# Reviewing antibody mutations against a Bacteroidales excisionase

The target was an excisionase family DNA binding domain-containing protein from Bacteroidales, possibly just one domain of it. The site was a largely helical, arginine-rich surface bordered by loops and strands.

Target sequence: MLNEEVLKIVLNDKTFGQREAATIVGGRGRLFRLVGSGAIRAEKKPANRQNGRWYCNAFDVLKHAALK

Starting antibody Fv: VH: EVQLQQSGAELARPGASVKLSCKASGYTFTDYDMQWVKQRPGQGLEWIGAIDLEKGFTRYIQNFKGKATLTADKSSSTAYMQLSSLASEDSAVYYCAREEFYGYRIALDYWGQGTSVTVSS VL: DIVMTQSPASLSMAIGEKVTIRCITSTDISKYLNWYQQKPGEPPKLLISEASKLQPGVPSRFSSSGYGTDFVFTIENMLSEDVADYYCLQVDGWPDTFGGGTKLEIK

A model of the two together, with the target as the first chain:
């Protein structure tokens, strides 16, 4: 089994888009709360645009995955 | 301009199946989830489920698991909902709606015109 | 599932009066509540997102406020074209759930 440190290294520069990230964490509002608290690192692309989408760090998203 | 064009009215007998379509135009089809909503005559709105048009993930409210099946054809920009084992309580107008989900914004911003399904013996 | 309690179920108002509709949620949904207007024979139309953000083209007499579990939708100076059914929708958690609706009529 891969341990947490290996997953962090492999996934450090990978992202999920906000739609997939919301699915993984089990809710759109939950995703936004996790991003807002800094528990999930995220970057909006393109920045400062109304239609920008969040791209969420893959390791952080998977750490907060909802099992149900 | 964003448009969701739904298929025409359906008349069906109990126990049959119908497949409703929702053709999208004016935007990139796979950038938005598609949602489906039921409204019985004179009643309120009831959320059925959603499909992620890029990845194909689906989700349903409990009452529609086994009743509704959401699919899509990316090449024609068309979403589908199949309703199986039709009963009188399935007589309703069914809407498709696009989910806008960017930044912190979540909204069903564009809706189809609705498809009437009538189940009669 | 998040239960949405919308009140009143129906409301008769005179032209120029203030309309108030409430939506109470069973769990904290932050600002993730939307308001829809539905006229007879038409699909619902989005008026307000994020509890308080007016959609482009929606008249400023429409407004809404709230956070968490208690949300209020307001029409200042009711007009005849405002006759419709109104719904709140929470979009915080799946499944999305609608309020029961409010039928708004002219007195």
């Amino acid at each position: 089994m891969l341990n947490e440190e290996v997953l962090k290294i492999v996934l450090n520069d990978k992202t999920f888009g906000q739609r997939e990230a919301a699915t993984i964490v089990g809710g759109r509002g939950r995703l936004f709360r996790l991003v807002g608290s800094g528990a999930i690192r995220a970057e909006k692309k393109p920045a400062n645009r109304q239609n920008g989408r969040w791209y969420c760090n893959a390791f952080d998203v998977l750490k907060h995955a909802a099992l149900k | 301009e964003v448009q969701l064009q739904q298929s025409g009215a359906e008349l069906a007998r109990p126990g049959a199946s119908v497949k409703l379509s929702c053709k999208a135009s004016g935007y990139t089809f796979t950038d938005y989830d598609m949602q489906w909503v039921k409204q019985r005559p004179g009643q309120g709105l009831e959320w059925i489920g959603a499909i992620d048009l890029e990845k194909g993930f689906t989700r349903y409210i409990q009452n529609f698991k086994g009743k509704a099946t959401l699919t899509a054809d990316k090449s024609s920009s068309t979403a589908y909902m199949q309703l199986s084992s039709l009963a009188s309580e399935d007589s309703a107008v069914y809407y498709c709606a696009r989910e806008e989900f960017y930044g912190y914004r979540i909204a069903l911003d564009y809706w189809g015109q609705g498809t009437s399904v009538t189940v009669s013996s | 599932d998040i239960v949405m309690t919308q009140s009143p179920a129906s409301l008769s108002m005179a032209i120029g009066e203030k309309v108030t509709i409430r939506c109470i949620t069973s769990t904290d949904i932050s600002k993730y509540l939307n308001w829809y207007q539905q006229k007879p024979g038409e699909p619902p139309k989005l008026l307000i997102s994020e509890a308080s953000k007016l959609q482009p083209g929606v008249p400023s007499r429409f407004s809404s406020s709230g956070y968490g579990t208690d949300f209020v939708f307001t029409i200042e100076n009711m007009l005849s074209e405002d006759v419709a059914d109104y719904y709140c929708l929470q979009v915080d958690g799946w499944p999305d759930t609608f309020g029961g609706g409010t039928k708004l009529e002219i007195k």

All structures and binding effects here were computed rather than measured, and may be mistaken. H: and L: mark the antibody's heavy and light chains, each numbered sequentially, and unprefixed residues belong to the target. Each step mutated the incumbent, the best design up to that point.

## Step 1: H:Ile106Val, L:Gly93Asp, L:Trp94Tyr

In CDR-H3, H:Ile106 lay against Arg28 and Phe32. In CDR-L3, L:Gly93 had no stable contact, while L:Trp94 covered Ala22, Thr23 and Gly26 through Arg28.

The mutations left a stronger predicted binder, which became the incumbent. L:Asp93 formed a salt bridge with Lys68, while H:Val106 gave up Phe32 and L:Tyr94 gave up Thr23. An extra acid plausibly suited this basic target, though no mutation was isolated.

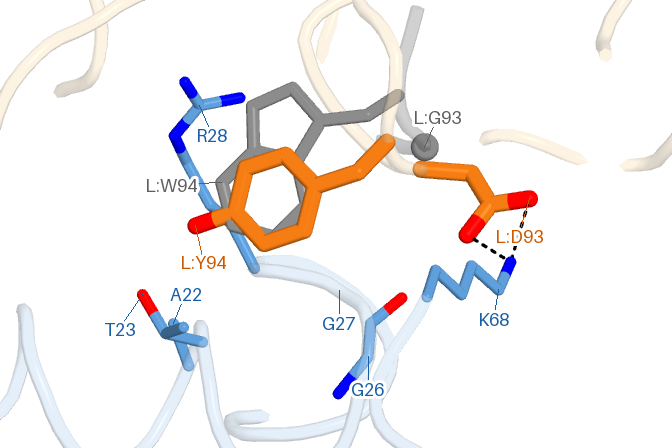
L:Trp94Tyr and L:Gly93Asp are shown with Ala22, Thr23, Gly26 through Arg28 and Lys68, with old side chains gray, new ones orange and target residues blue. In every panel, a dashed line is a polar contact in that particular model; a bond that most other predictions lack is treated as absent in the text.

## Step 2: H:Thr30Asp, H:Tyr104Met, L:Asp92Thr

The H:Thr30 backbone hydrogen-bonded to Arg19, H:Tyr104 rested on Phe32, and L:Asp92 made backbone bonds with Arg28 and Gly29.

This variant was predicted to bind far more weakly than the incumbent. L:Thr92 kept those bonds and H:Met104 added Val35 and Trp54, but the pose shifted. H:Asp30 turned to Arg53, and H:Asp31, H:Glu54 and H:Phe101 also lost Arg19, suggesting that the new contacts could not replace that grip.

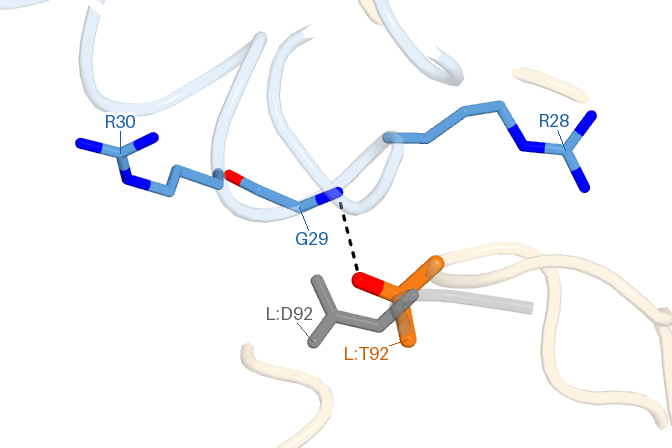
L:Asp92Thr is shown with Arg28, Gly29 and Arg30.

## Step 3: H:Phe57Lys, H:Val106Tyr

H:Phe57, in CDR-H2, touched Glu20, and H:Val106 touched Arg28.

Under these mutations, predicted binding was far worse, and the complex could not be placed reliably. Tyrosine may have crowded Arg28, or lysine may have been unwelcome near so many arginines.

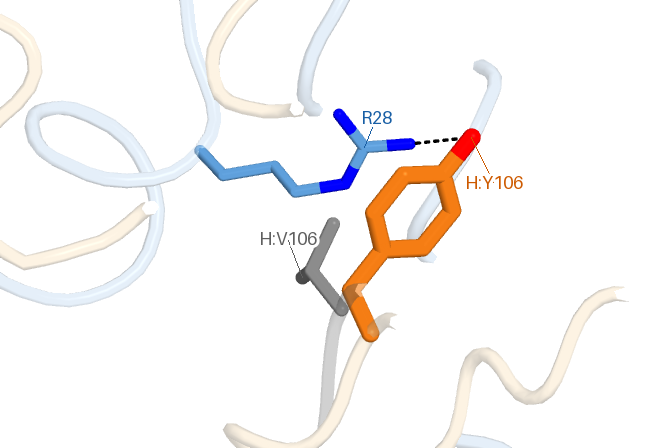
H:Val106Tyr is shown with Arg28.

## Step 4: H:Glu99Trp, L:Val91Glu, L:Asp92Gln

H:Glu99 formed a salt bridge with Arg28. The L:Val91 backbone bonded to that arginine, and the L:Asp92 backbone to Arg28 and Gly29.

The changes left a weaker predicted binder. L:Glu91 bonded to Gly29, and L:Gln92 reached Arg30 and Arg33. H:Trp99 lay against Arg28 but could not balance its charge, and L:Asp96 lost its bridge there too. Stripping Arg28 of both acids probably outweighed the gains.

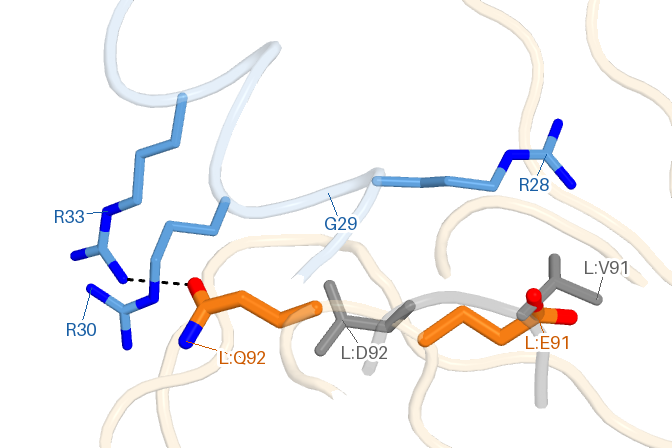
L:Asp92Gln and L:Val91Glu are shown with Arg28, Gly29, Arg30 and Arg33.

## Step 5: H:Tyr102Asp

H:Tyr102, in CDR-H3, leaned against Asn51 in a target loop.

The aspartate variant was expected to bind more weakly than the incumbent. H:Asp102 touched Gln50 instead and found no salt bridge. This neutral, polar loop seemed to prefer a broad ring to a small charge.

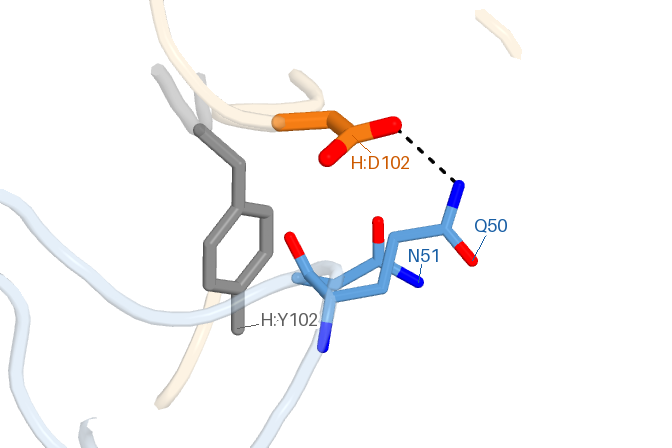
H:Tyr102Asp is shown with Gln50 and Asn51, with the old binder laid onto the new pose.

## Step 6: H:Glu99Asp, L:Asp92Phe

H:Glu99 paired with Arg28, while L:Asp92 held Arg28 and Gly29 only through its backbone.

With these mutations, modelled binding was better, and both were carried forward. H:Asp99 kept the salt bridge and also nestled against Arg28. L:Phe92 extended the backbone bonding to Arg30 and lay across Gly29, Arg30 and Arg33. Aromatic rings pack well against arginines and exposed glycines, which may have helped, although the shorter acid could share the credit.

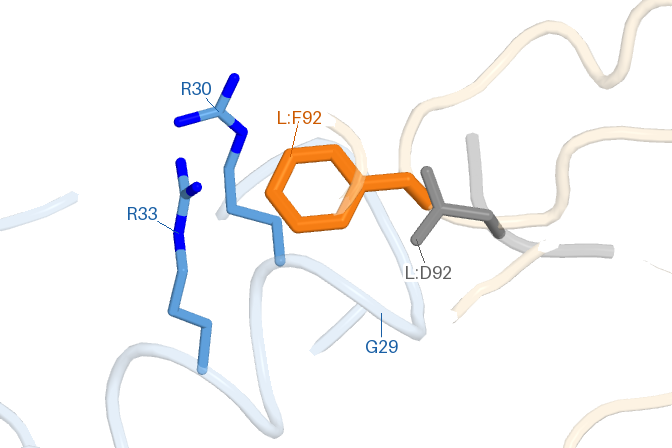
L:Asp92Phe is shown with Gly29, Arg30 and Arg33.

## Step 7: L:Tyr94His, L:Asp96Gln

L:Tyr94 covered Gly26 through Arg28, hydrogen-bonding to both, and L:Asp96 bridged to Arg28.

The pair left a far weaker predicted binder with no dependable pose. Shrinking the ring and removing the charge together probably undermined the hold on Arg28.

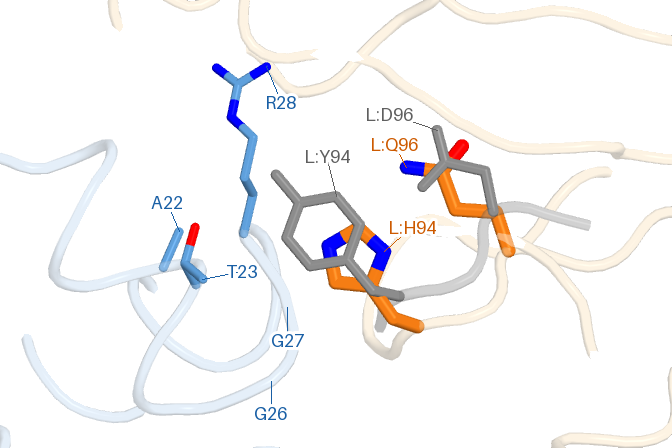
L:Tyr94His and L:Asp96Gln are shown with Ala22, Thr23 and Gly26 through Arg28.

## Step 8: H:Glu54Thr, H:Phe101Trp

H:Glu54 bridged to Arg19. H:Phe101 sat among Gln18, Arg19, Ala22, Arg28 and Phe32, with a backbone bond to Gln18.

This variant was predicted to bind about as strongly as the incumbent, which stayed. H:Thr54 still hydrogen-bonded to Arg19, and H:Trp101 kept all the phenylalanine's partners while adding a backbone bond to Arg53. The pocket apparently had room for a larger ring.

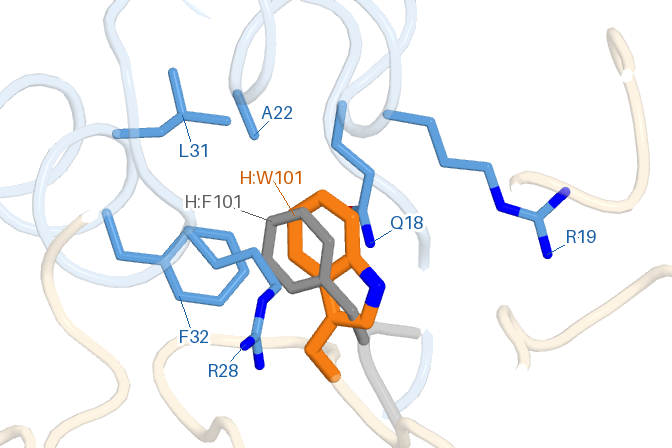
H:Phe101Trp is shown with Gln18, Arg19, Ala22, Arg28, Leu31 and Phe32.

## Step 9: H:Asp31Tyr, H:Asp99Asn, L:Asp96Ser

H:Asp31, in CDR-H1, formed a salt bridge with Arg53, while H:Asp99 and L:Asp96 both paired with Arg28.

Under these mutations, computed binding was far worse, and the pose became uncertain. Each removed an arginine's charge partner, so lost electrostatic attraction was the likely cause.

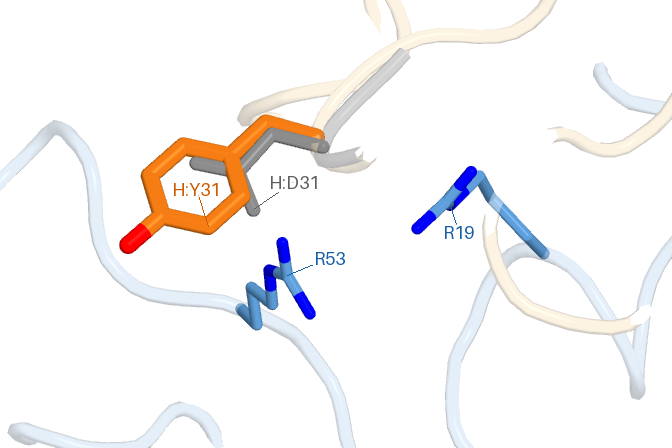
H:Asp31Tyr is shown with Arg19 and Arg53, with the variant laid onto the earlier design's pose.

## Step 10: H:Phe101Asp

H:Phe101 filled the pocket lined by Gln18, Arg19, Ala22, Arg28 and Phe32.

Aspartate left a far weaker predicted binder without a credible pose. Despite the flanking arginines, this pocket seemed to need nonpolar bulk more than negative charge.

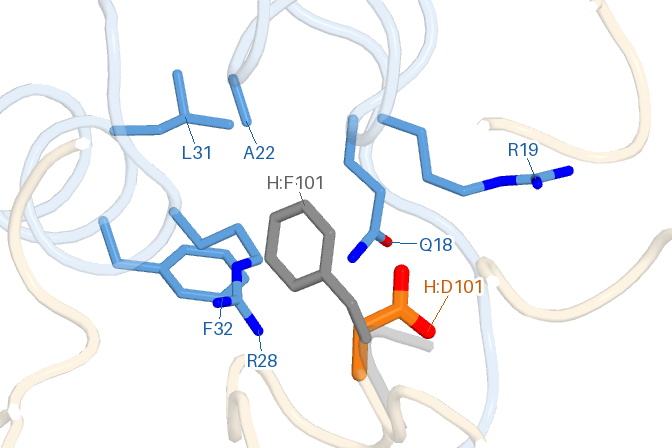
H:Phe101Asp is shown with Gln18, Arg19, Ala22, Arg28, Leu31 and Phe32, with the variant laid onto the earlier design's pose.

## Step 11: H:Gly103Asp

H:Gly103 made backbone hydrogen bonds to Gln18 and Gly52.

The aspartate variant was predicted to bind more strongly and became the incumbent. H:Asp103 traded those bonds for a salt bridge with Lys44, on a target strand, while its neighbors H:Tyr102 and H:Tyr104 gained Gly52 and Val35, respectively. This acid probably helped because it found a charge partner without replacing a packing side chain.

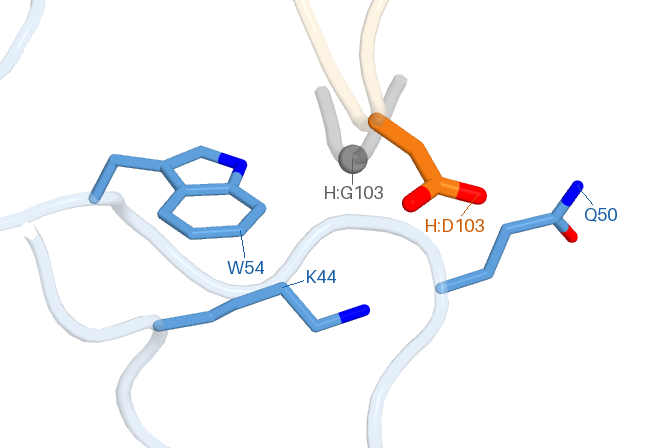
H:Gly103Asp is shown with Lys44, Gln50 and Trp54, with the old binder laid onto the new pose.

## Step 12: H:Phe101Tyr, L:Phe92Lys, L:Asp93Asn

H:Phe101 occupied its pocket, L:Phe92 covered Gly29, Arg30 and Arg33, and L:Asp93 now bridged to Arg30.

With these changes, predicted binding was far worse, and no trustworthy pose emerged. Adding a positive charge and removing a negative one beside Arg30 could explain this, so the tyrosine's own effect remained unknown.

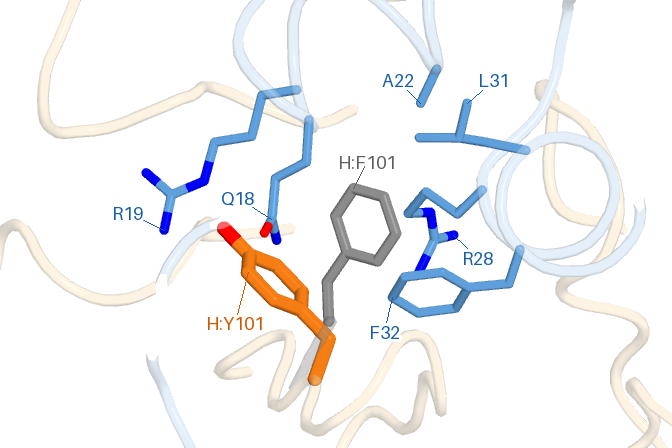
H:Phe101Tyr is shown with Gln18, Arg19, Ala22, Arg28, Leu31 and Phe32, with the variant laid onto the earlier design's pose.

## Step 13: H:Tyr102Gln, H:Val106Ser, L:Asp93Ser

H:Tyr102 rested on Asn51 and Gly52, H:Val106 touched Arg28 and Phe32, and L:Asp93 paired with Arg30.

The mutations left a weaker predicted binder. H:Gln102 only grazed the loop, H:Ser106 hydrogen-bonded to Arg28 but lost Phe32, and L:Ser93 bonded to the Gly26 backbone. The new hydrogen bonds apparently did not repay the lost packing and salt bridge.

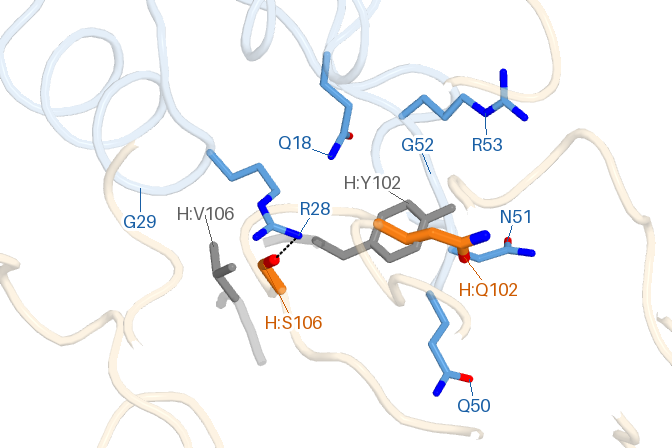
H:Tyr102Gln and H:Val106Ser are shown with Gln18, Arg28, Gly29 and Gln50 through Arg53.

## Step 14: H:Phe101Asn

The H:Phe101 ring still lay between Arg19 and Arg28, touching Gln18, Ala22 and Phe32.

The asparagine variant was expected to bind far more weakly than the incumbent. H:Asn101 merely brushed Gln18 and Arg19. Since a neutral side chain fared poorly too, the trouble in step 10 was probably the missing ring more than the added charge.

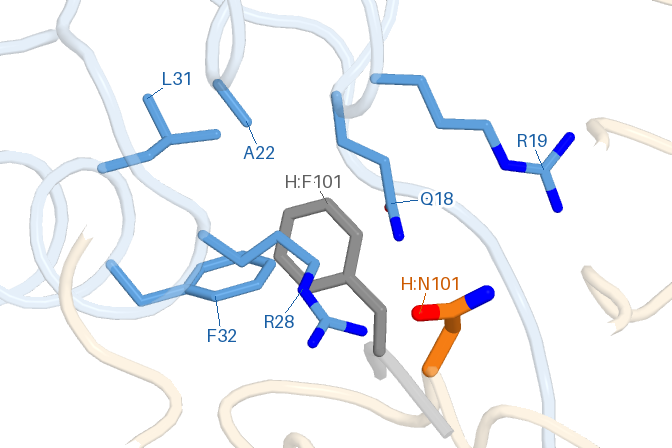
H:Phe101Asn is shown with Gln18, Arg19, Ala22, Arg28, Leu31 and Phe32.

## Step 15: H:Gln35Trp, H:Tyr102Leu, L:Phe92Gln

H:Gln35 lightly touched Arg28, H:Tyr102 lay along Asn51 and Gly52, and L:Phe92 spanned Arg28 through Arg30 and Arg33.

Under these mutations, modelled binding was far worse. H:Trp35 found no lasting contact, H:Leu102 only skimmed Gln18 and Arg53, and L:Gln92 lost Arg28 and Arg33. Removing two interface rings was a plausible cause, though the bulky tryptophan may also have hurt.

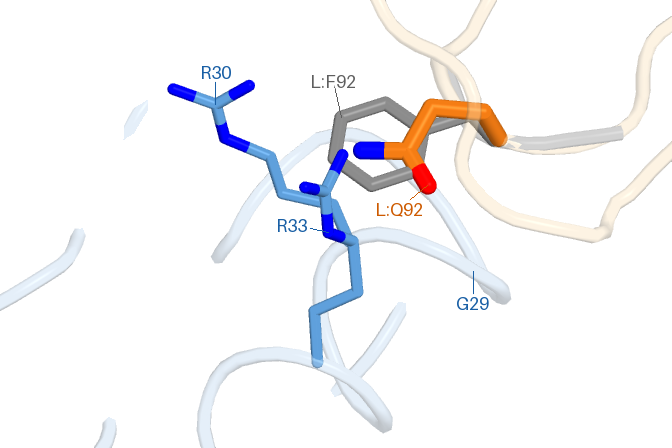
L:Phe92Gln is shown with Gly29, Arg30 and Arg33.

## Step 16: H:Lys55Asp, H:Tyr104His

H:Lys55 had marginal contact with Glu20, and H:Tyr104 covered Phe32, Val35, Gly36 and Trp54.

The pair left a roughly equal predicted binder, and the incumbent stayed. H:Asp55 had no stable partner, while H:His104 kept everything but Gly36. Position 55 seemed peripheral, and a smaller ring seemed sufficient at 104.

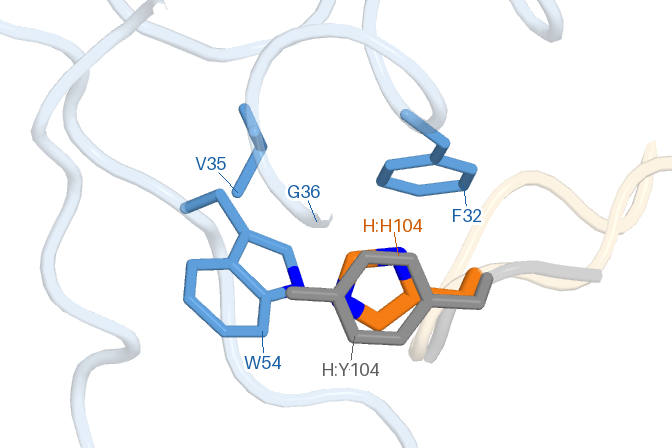
H:Tyr104His is shown with Phe32, Val35, Gly36 and Trp54.

## The final design

The step 11 design was the best overall, with a confidently modelled interface and far better predicted binding than the start. It carried H:Glu99Asp, H:Gly103Asp, H:Ile106Val, L:Asp92Phe, L:Gly93Asp and L:Trp94Tyr.

Final sequence: VH: EVQLQQSGAELARPGASVKLSCKASGYTFTDYDMQWVKQRPGQGLEWIGAIDLEKGFTRYIQNFKGKATLTADKSSSTAYMQLSSLASEDSAVYYCARDEFYDYRVALDYWGQGTSVTVSS VL: DIVMTQSPASLSMAIGEKVTIRCITSTDISKYLNWYQQKPGEPPKLLISEASKLQPGVPSRFSSSGYGTDFVFTIENMLSEDVADYYCLQVFDYPDTFGGGTKLEIK

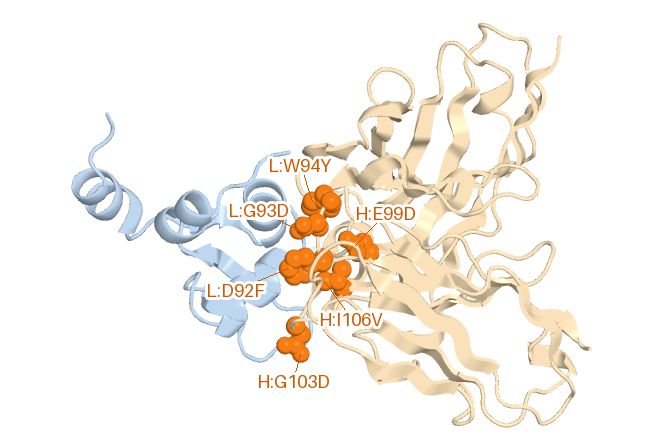
The whole final complex is shown with the target pale blue, the binder pale orange and side chains that differ from the start as orange spheres.

## What this target wants

The predictions favored acids aimed at specific basic residues: H:Asp99 and L:Asp96 at Arg28, H:Asp33 and H:Asp52 at Arg19, H:Asp31 at Arg53, L:Asp93 at Arg30, and H:Asp103 at Lys44. Of these, only H:Asp103 was tested alone.

Between the charges, they favored aromatic rings. The clearest need was at H:101, where phenylalanine served and tryptophan appeared tolerable, followed by tyrosine at H:102. Evidence from combined mutations also supported phenylalanine at L:92, tyrosine at L:94, tyrosine or histidine at H:104, and a compact nonpolar residue at H:106.

They disfavored small polar replacements at H:101 and H:102, even acidic ones, along with combinations that neutralized Arg28's partners, loosened the grip on Arg19 or brought lysine into the interface.